Mutational analysis of a nanobody interface with AlgB

The surface covered by the nanobody centred on a β-strand of the alginate biosynthesis transcriptional regulatory protein AlgB from Nereida, together with the loop leading into that strand and the helices beside it. All structures and outcomes described here were computed, and none was measured in the laboratory.

Target sequence: MDVLVLEDSQELRQVWCDFLEDEGHAVTAVDNAESAMAAMHEQPYDLLMLDLHLERGTSIGVSHYARTALPDCRIIMITGERVFAHGNHMAEMPGVDWLLRKPVSLPDLAALIDYAAMSHSPKAERA

Starting nanobody: QVKLEESGGGLVQAGGSLRLSCAASGSTISDIQVGWFRQAPGKEREFVADIAPRVDIKYYADSVKGRFTIYRDNYKNTVYLQMNSLKPEDTAVYYCNARKPFDSVEYWGQGTQVTVSS

Structure prediction before any mutation:
Amino acid sequence: MDVLVLEDSQELRQVWCDFLEDEGHAVTAVDNAESAMAAMHEQPYDLLMLDLHLERGTSIGVSHYARTALPDCRIIMITGERVFAHGNHMAEMPGVDWLLRKPVSLPDLAALIDYAAMSHSPKAERA
Amino acid sequence: QVKLEESGGGLVQAGGSLRLSCAASGSTISDIQVGWFRQAPGKEREFVADIAPRVDIKYYADSVKGRFTIYRDNYKNTVYLQMNSLKPEDTAVYYCNARKPFDSVEYWGQGTQVTVSS
């Protein structure tokens, strides 16, 4: 798959890129929302891996853009925040396929990536 | 439209066990993110556990790790929360929550009371 990774932590970004490349995926990694938008403008992606909280705001706008621009793209949102995502308020992250919490287990991520790769066919209608 | 029905709450002594059930209708349980939240009197609602759609990726709040287990039964279209080694601080109303992929709408059950006596 062609995978876009948005993560502002250099260490985590490298871990995810190395893992995905070892699994045979083509990875584009960026550290901010503007670069993620530019990357999606230049080519399509099969999968987005988005860190929810960035140095400047969140990745929610990136997920919204991806839903309109890349309708067959699967979206994994990753959060380290405990307080907001599950407090007294409903989730505010529209249209993502999966919500994962840090720390992300590499075996769990591998299982999810394998599932996403098998089910990303546009003709399957996500069923 | 997803509808959720919780059951399995009750009164139990500390160290005891309960199993909560969240039965879903209007969607296949494996296609939705399902979680449990709880709210004690005078406190904010807090996350307990959830299970990802289609894969068995599970997350637990630190306060329940090793004691609580979330799992799915696709045949019964139900998510369970097995609660072991219960403590008085686990006393709360427990809510089932569901979220469909590609959808900004969340669904909540009515809640089930869990009371752990010392």
């Amino acid at each position: 798959m062609d995978v876009l990774v948005l993560e502002d932590s250099q260490e985590l970004r490298q871990v995810w890129c190395d893992f995905l490349e070892d699994e045979g995926h083509a990875v584009t990694a960026v550290d901010n929302a503007e670069s993620a938008m530019a990357a999606m403008h230049e080519q399509p992606y099969d999968l987005l891996m988005l860190d929810l909280h960035l140095e400047r705001g969140t990745s929610i706008g990136v997920s919204h853009y991806a839903r309109t621009a890349l309708p067959d793209c699967r979206i994994i949102m990753i959060t380290g925040e405990r307080v907001f995502a599950h407090g007294n308020h409903m989730a505010e992250m529209p249209g993502v396929d999966w919500l994962l919490r840090k720390p992300v287990s590499l075996p769990d991520l591998a299982a999810l990536i394998d599932y996403a790769a098998m089910s990303h066919s546009p003709k399957a209608e996500r069923a | 439209q997803v509808k959720l029905e919780e059951s399995g709450g009750g009164l139990v002594q500390a160290g005891g066990s309960l199993r909560l059930s969240c039965a879903a209708s209007g969607s296949t349980i494996s296609d939705i993110q399902v979680g449990w939240f709880r709210q004690a009197p005078g406190k904010e609602r807090e996350f307990v556990a959830d299970i990802a759609p289609r894969v068995d990726i599970k997350y637990y709040a630190d306060s329940v790790k090793g004691r609580f287990t979330i799992y799915r039964d696709n045949y019964k279209n139900t998510v369970y929360l097995q609660m072991n080694s219960l403590k008085p601080e686990d006393t709360a109303v427990y809510y089932c929550n569901a979220r469909k992929p590609f959808d900004s709408v969340e669904y909540w059950g009515q809640g089930t009371q869990v009371t752990v006596s010392s």

Residues were numbered sequentially along each chain, without an antibody numbering scheme. At the outset, the nanobody's CDR2 lay across the target strand W98–R101 and the helix carrying D108, L112 and Y115, while CDR3 met the target loop from M90 to D97. Each round mutated the best nanobody so far, called the parent, and was compared with it.

1. The first round combined V55F, I57F and F102D. In CDR2, V55 had rested on target L112 and Y115, and I57 on target L100, D108 and L112; F102 in CDR3 had contacted target R67, D97 and R126. The modelled interface deteriorated, and no reliable binding pose emerged. Larger rings may have crowded the helix, or aspartate may have been repelled by target D97, but the causes could not be separated.

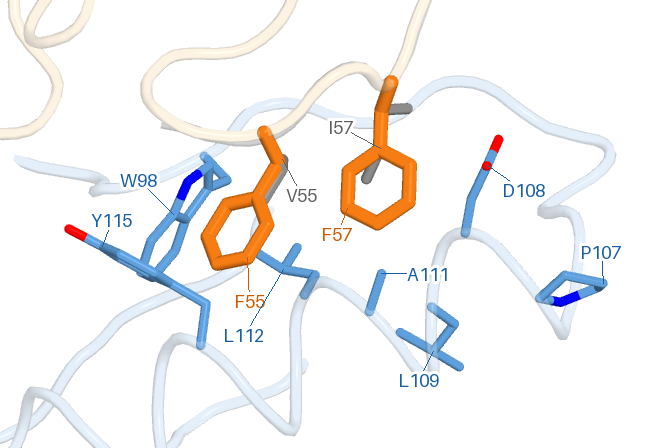
V55F and I57F overlaid on the parent's pose near target D108, L112 and Y115, with old side chains in gray, new ones in orange and target residues in blue. These views use one predicted model apiece and draw its polar contacts as dashes; a bond that most other predictions lack is treated as absent in the text.

2. P101I replaced a CDR3 proline that only grazed target V96 and D97. The predicted effect was negative, and the variant could not be placed with confidence. So marginal a contact did not explain the loss; a β-branched residue may have suited this bend of the loop poorly.

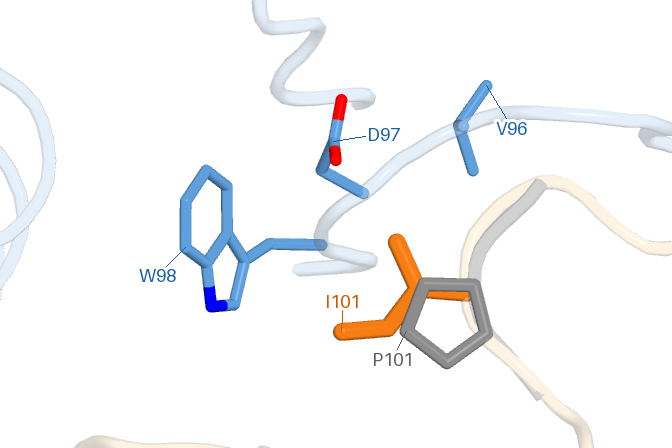
P101I overlaid on the parent's pose beside target V96, D97 and W98.

3. Q33Y altered a CDR1 glutamine that hydrogen-bonded to the backbone of target L99. The mutation was expected to reduce affinity. No dependable pose was found, perhaps because a rigid ring could not fit against the strand where the slender amide had.

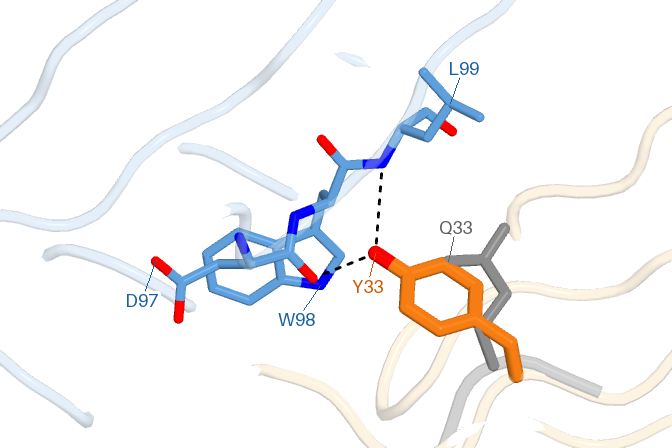
Q33Y with target D97, W98 and L99.

4. Q33L put leucine in place of the same hydrogen-bonding glutamine. This was predicted to be harmful, and the placement again remained uncertain. Leucine is close to glutamine in size but cannot pair with the target backbone, so the two rounds suggested that polarity mattered here in the starting design.

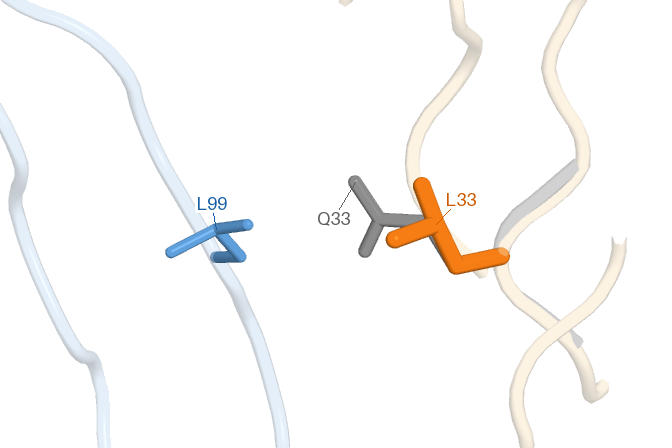
Q33L overlaid on the parent's pose beside target L99.

5. P53E changed a CDR2 proline that lay against target W98 and hydrogen-bonded to it through its own backbone. The modelled interface deteriorated, leaving no trustworthy pose. Glutamate probably gave up both a nonpolar contact and the rigidity that positioned the backbone, while bringing a negative charge near target D97.

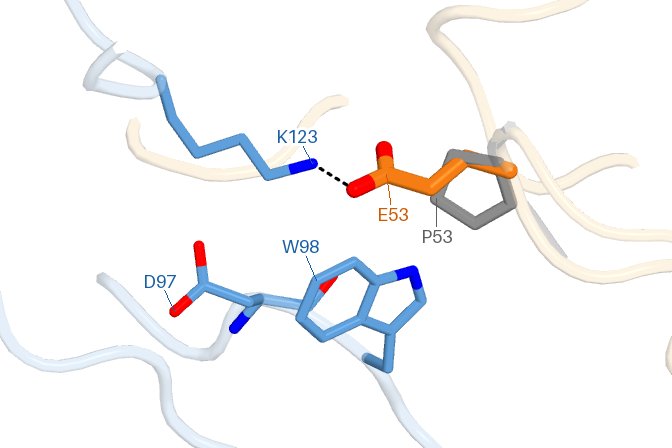
P53E with target D97, W98 and K123.

6. A52E, R54Y and Y59V were introduced together in CDR2. A52 had brushed target W98, R54 had lain against and hydrogen-bonded to target Y115, and Y59 had covered target L100 and R101, bonding to the latter's backbone. The combination was expected to reduce affinity and gave no settled pose. Charge beside the tryptophan or the loss of either long side chain could have been responsible. The starting design remained the parent.

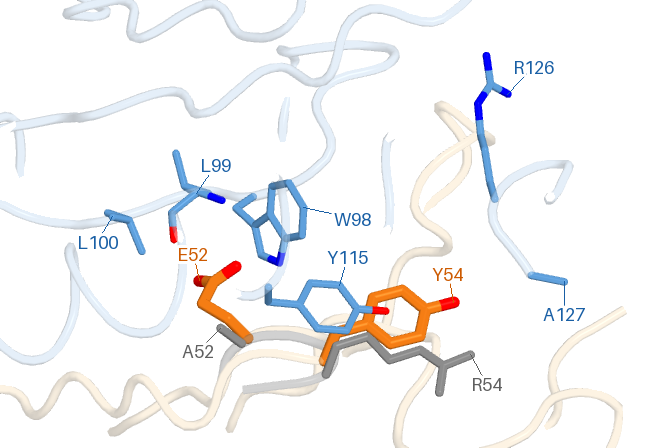
A52E and R54Y overlaid on the parent's pose near target W98, L100 and Y115.

7. R99L exchanged a CDR3 arginine that hydrogen-bonded to the backbone of target M93. The modelled interface improved, and this variant became the parent. The leucine settled against target M90 and the pose shifted, adding contacts from nanobody Q33 to target L99, from framework F37 to target A85, and from F102 to target G95. A nonpolar side chain probably suited this methionine-bearing loop better than a charge that was costly to bury.

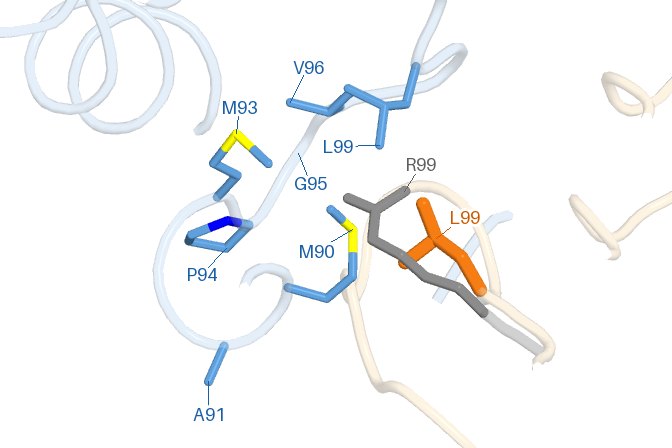
R99L with target M90, M93 and L99.

8. F102Y added a hydroxyl to a ring that contacted target R67 and G95, at a position whose backbone paired with those of target G95 and V96. The mutation was predicted to be harmless but offered no gain, and it was not retained. Tyrosine kept only the backbone bond to V96, and nanobody E106 lost contact with target M90. These losses apparently mattered little in this parent.

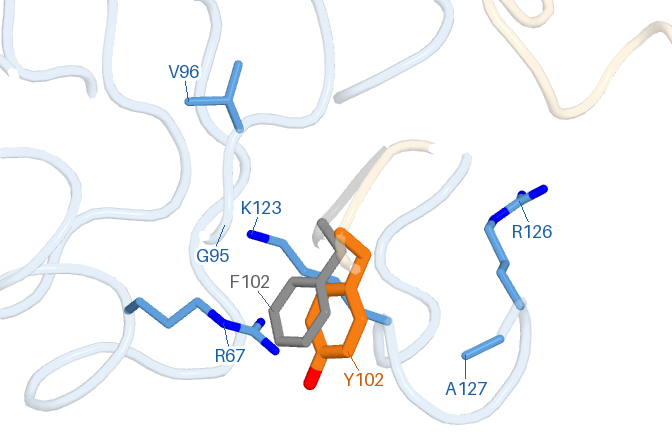
F102Y with target R67, G95, V96 and R126.

9. R54V shortened the CDR2 arginine that lay along target Y115 and hydrogen-bonded to it. The predicted effect was strongly negative, with no credible pose. Valine presumably lacked both the reach and the polar tip with which arginine engaged the helix.

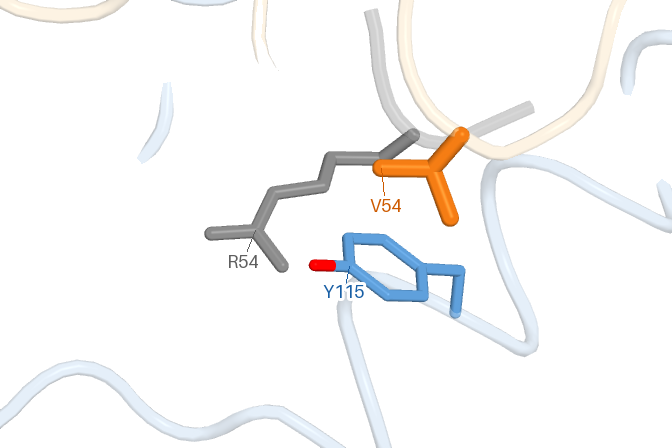
R54V with target Y115.

10. Y59N replaced the tyrosine that, in this parent, rested on target R101 and hydrogen-bonded to the backbone of target K102. The modelled interface deteriorated sharply, and the nanobody could not be positioned reliably. Although asparagine can form hydrogen bonds, it was probably too short to make this one, and it offered no ring to lay against the arginine.

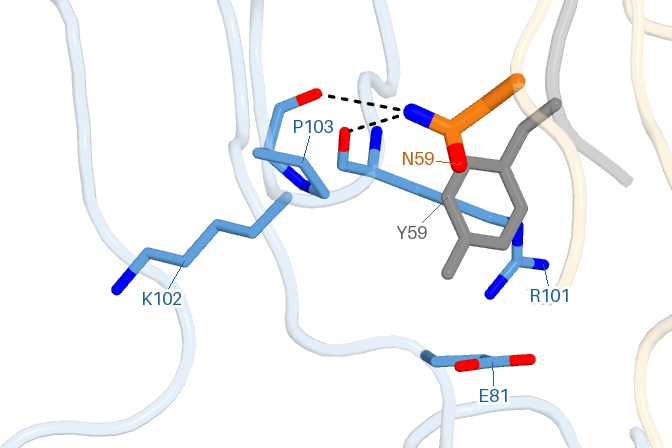
Y59N with target E81, R101 and K102.

11. D31R reversed the charge of a CDR1 residue that had no consistent contact with the target. It was expected to enhance affinity and was carried forward. The arginine only skimmed target A124 and A127, but new hydrogen bonds appeared from nanobody R45 to the backbone of target H86 and from nanobody N97 to target N88. Its own contacts explained little, although a positive charge may have suited the neighbourhood of target E125.

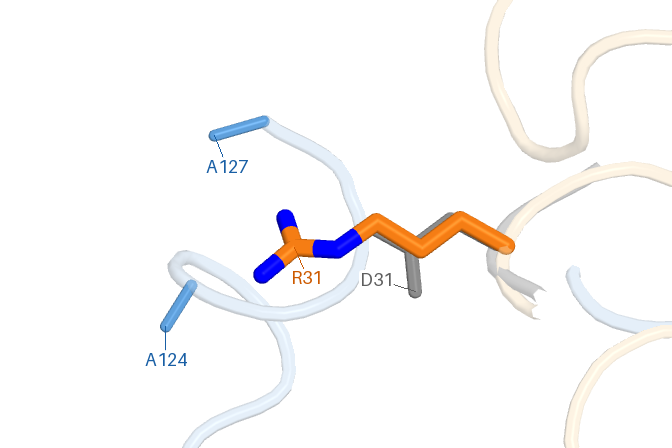
D31R with target A124 and A127.

12. L99P was made at the CDR3 leucine, which by then lay against target N88 and L99. The mutation was predicted to be very harmful. Proline contacted target M90 and nanobody E106 reached target G87, but the hydrogen bonds from nanobody R45, N97 and F102 to target H86, N88 and V96, respectively, disappeared. Proline restricts the backbone and lacks an amide hydrogen, so it probably distorted the base of CDR3.

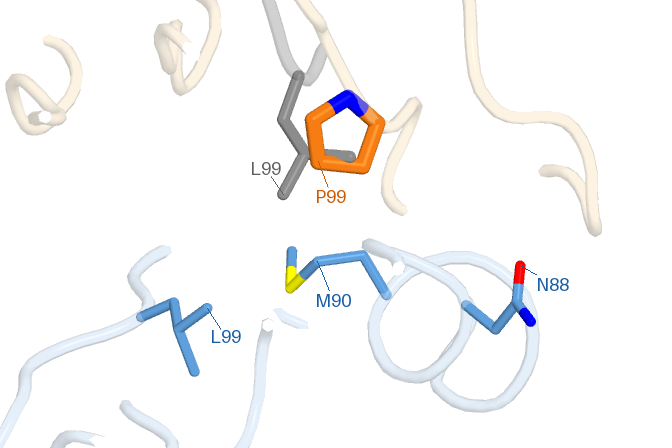
L99P with target N88, M90 and L99.

13. A52L, F102H and S104A were tested together. A52 had lightly touched target W98 and L100, F102 had contacted target R67 and R126 and paired with the backbone of G95 and V96, and S104 had skirted target M93–V96. The predicted effect was negative. Leucine pressed on W98 and L100, histidine kept only R67, and alanine grazed M93. The pose shifted, bringing nanobody E106 onto target M93 but parting framework F37 and R45 from the target loop at H86 and G87. Those losses may have outweighed the gains, though no single mutation could be blamed.

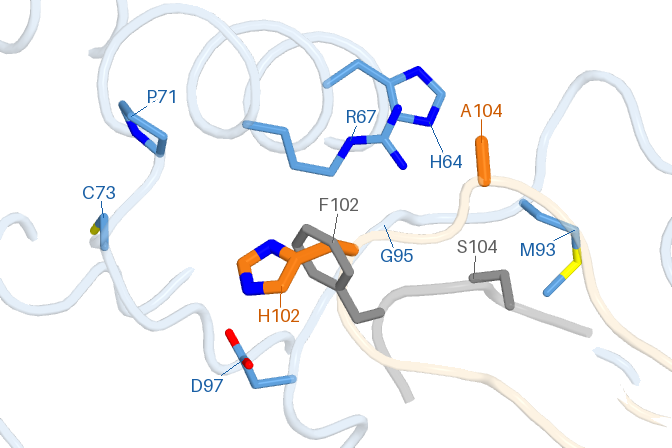
F102H and S104A with target R67, M93, G95 and D97.

14. Y59E placed an acid where tyrosine contacted target E81 and R101 and bonded to the backbone of target K102. It was expected to reduce affinity greatly, and no convincing pose was obtained. Any attraction to R101 may have been offset by repulsion from E81, but the similar result with asparagine pointed to loss of the ring as the common cause.

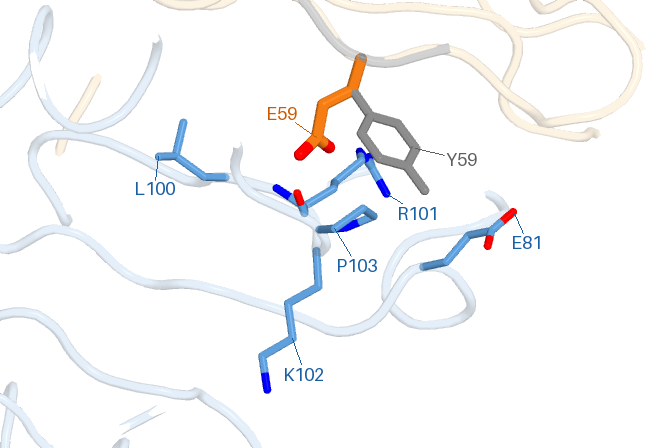
Y59E overlaid on the parent's pose near target E81, R101 and K102.

15. E106D removed one methylene from a CDR3 glutamate that lay against target N88 and hydrogen-bonded to its backbone. The modelled interface deteriorated markedly. Aspartate kept that bond but lost the packing, and the bonds from nanobody R45 to target H86 and from F102 to target V96 also went. Holding N88 with a shorter side chain may have pulled neighbouring contacts out of alignment.

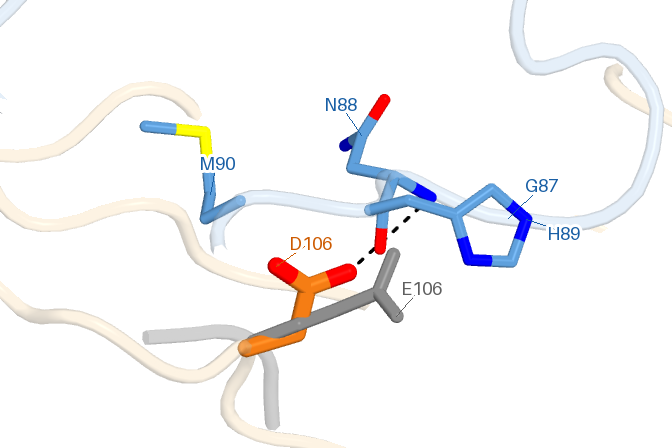
E106D with target G87, N88, H89 and M90.

16. S104G removed a CDR3 side chain that made only glancing contact with target M93–V96. The predicted effect was neutral, and the parent was kept. Glycine formed a backbone hydrogen bond with target A91, and nanobody R54 gained contact with target E125. The serine side chain thus seemed dispensable.

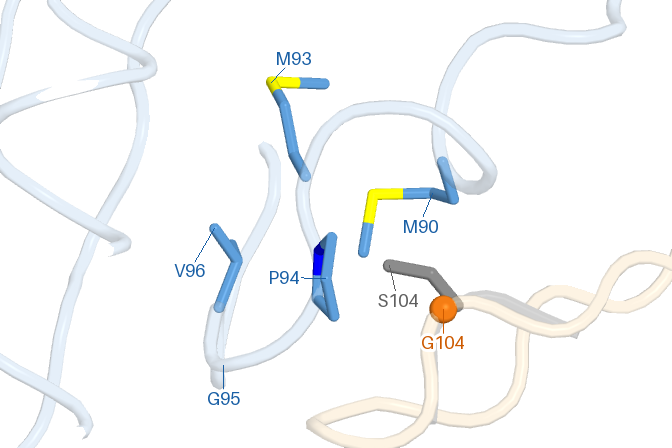
S104G with target M90, M93, P94 and G95.

17. P101L, F102Y and S104G were combined in CDR3. P101 had rested on target D97, F102 on target R67 and R126 with backbone bonds to G95 and V96, and S104 loosely beside target M93–V96. The modelled interface improved, and all three were carried forward. Leucine reached target W98 and L99, and glycine stayed near M93. Tyrosine lay against target R67, G95, V96 and R126, hydrogen-bonding to both arginines and the V96 backbone. Nanobody R54 traded its hydrogen bond with target Y115 for a salt bridge, a hydrogen bond and packing with E125, while Q33 and R45 lost their bonds to the target backbone. Leucine's nonpolar contacts were a plausible source of the gain, since the other mutations had each been neutral alone. However, P101L was never isolated, and isoleucine had fared poorly there in the starting design, so the three may have acted jointly.

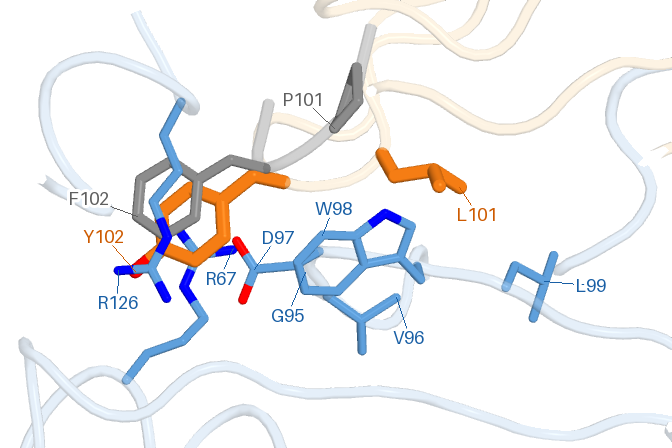
P101L and F102Y with target R67, V96, W98, L99 and R126.

18. D103E lengthened a CDR3 aspartate at the fringe of target R126. The modelled interface was essentially unchanged, and the mutation was not kept. Glutamate remained just as peripheral. Nanobody L101 gained a backbone bond with target V96, whereas R54 lost its bond to the backbone of target E125 and D62 approached the like-charged target E81, so small gains and losses may have cancelled.

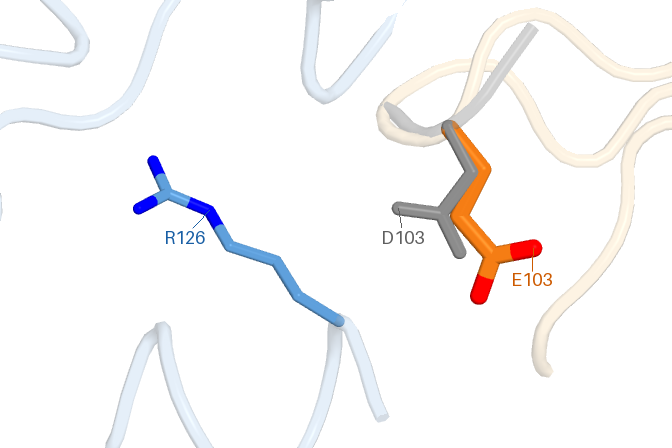
D103E with target R126.

The best design was that of round 17, carrying D31R, R99L, P101L, F102Y and S104G. Its interface was modelled with confidence and was predicted to be far better than the starting one.

Final nanobody: QVKLEESGGGLVQAGGSLRLSCAASGSTISRIQVGWFRQAPGKEREFVADIAPRVDIKYYADSVKGRFTIYRDNYKNTVYLQMNSLKPEDTAVYYCNALKLYDGVEYWGQGTQVTVSS

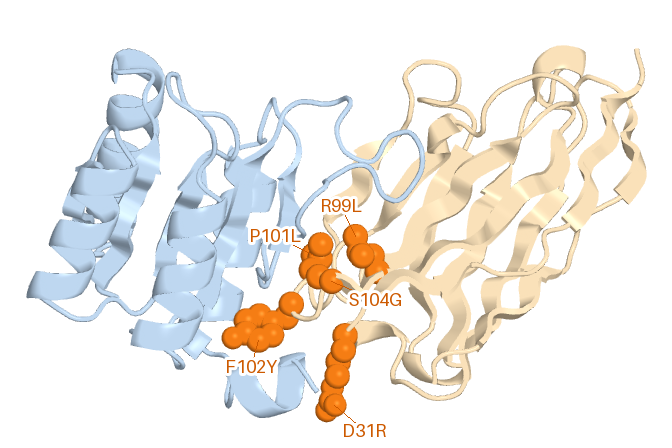
The final complex, with the target in pale blue, the nanobody in pale orange and side chains differing from the start as orange spheres.

The predictions favored a binder that covered the target strand with nonpolar and aromatic groups: P53 and L101 at target W98, and Y59 at target L100 and R101, where D50 supplied a salt bridge. On the adjacent helix, V55 and I57 provided aliphatic contacts to target L112. Near target E125, long basic side chains were favored at nanobody positions 31 and 54. In CDR3, the models preferred leucine at 99 by target M93 and full-length glutamate at 106 by target N88, and accepted phenylalanine or tyrosine at 102 between target R67 and R126. Framework F37, R45, F47 and W108 completed the interface along target A85–G87.

The predictions argued most strongly against shortening nanobody R54 or E106, removing the ring of Y59, or placing proline at 99. They also disfavored tyrosine or leucine at 33, glutamate at 53 and isoleucine at 101, though these were tried only in the starting design. Positions 103 and 104, at the edge of the interface, tolerated the small changes tested there.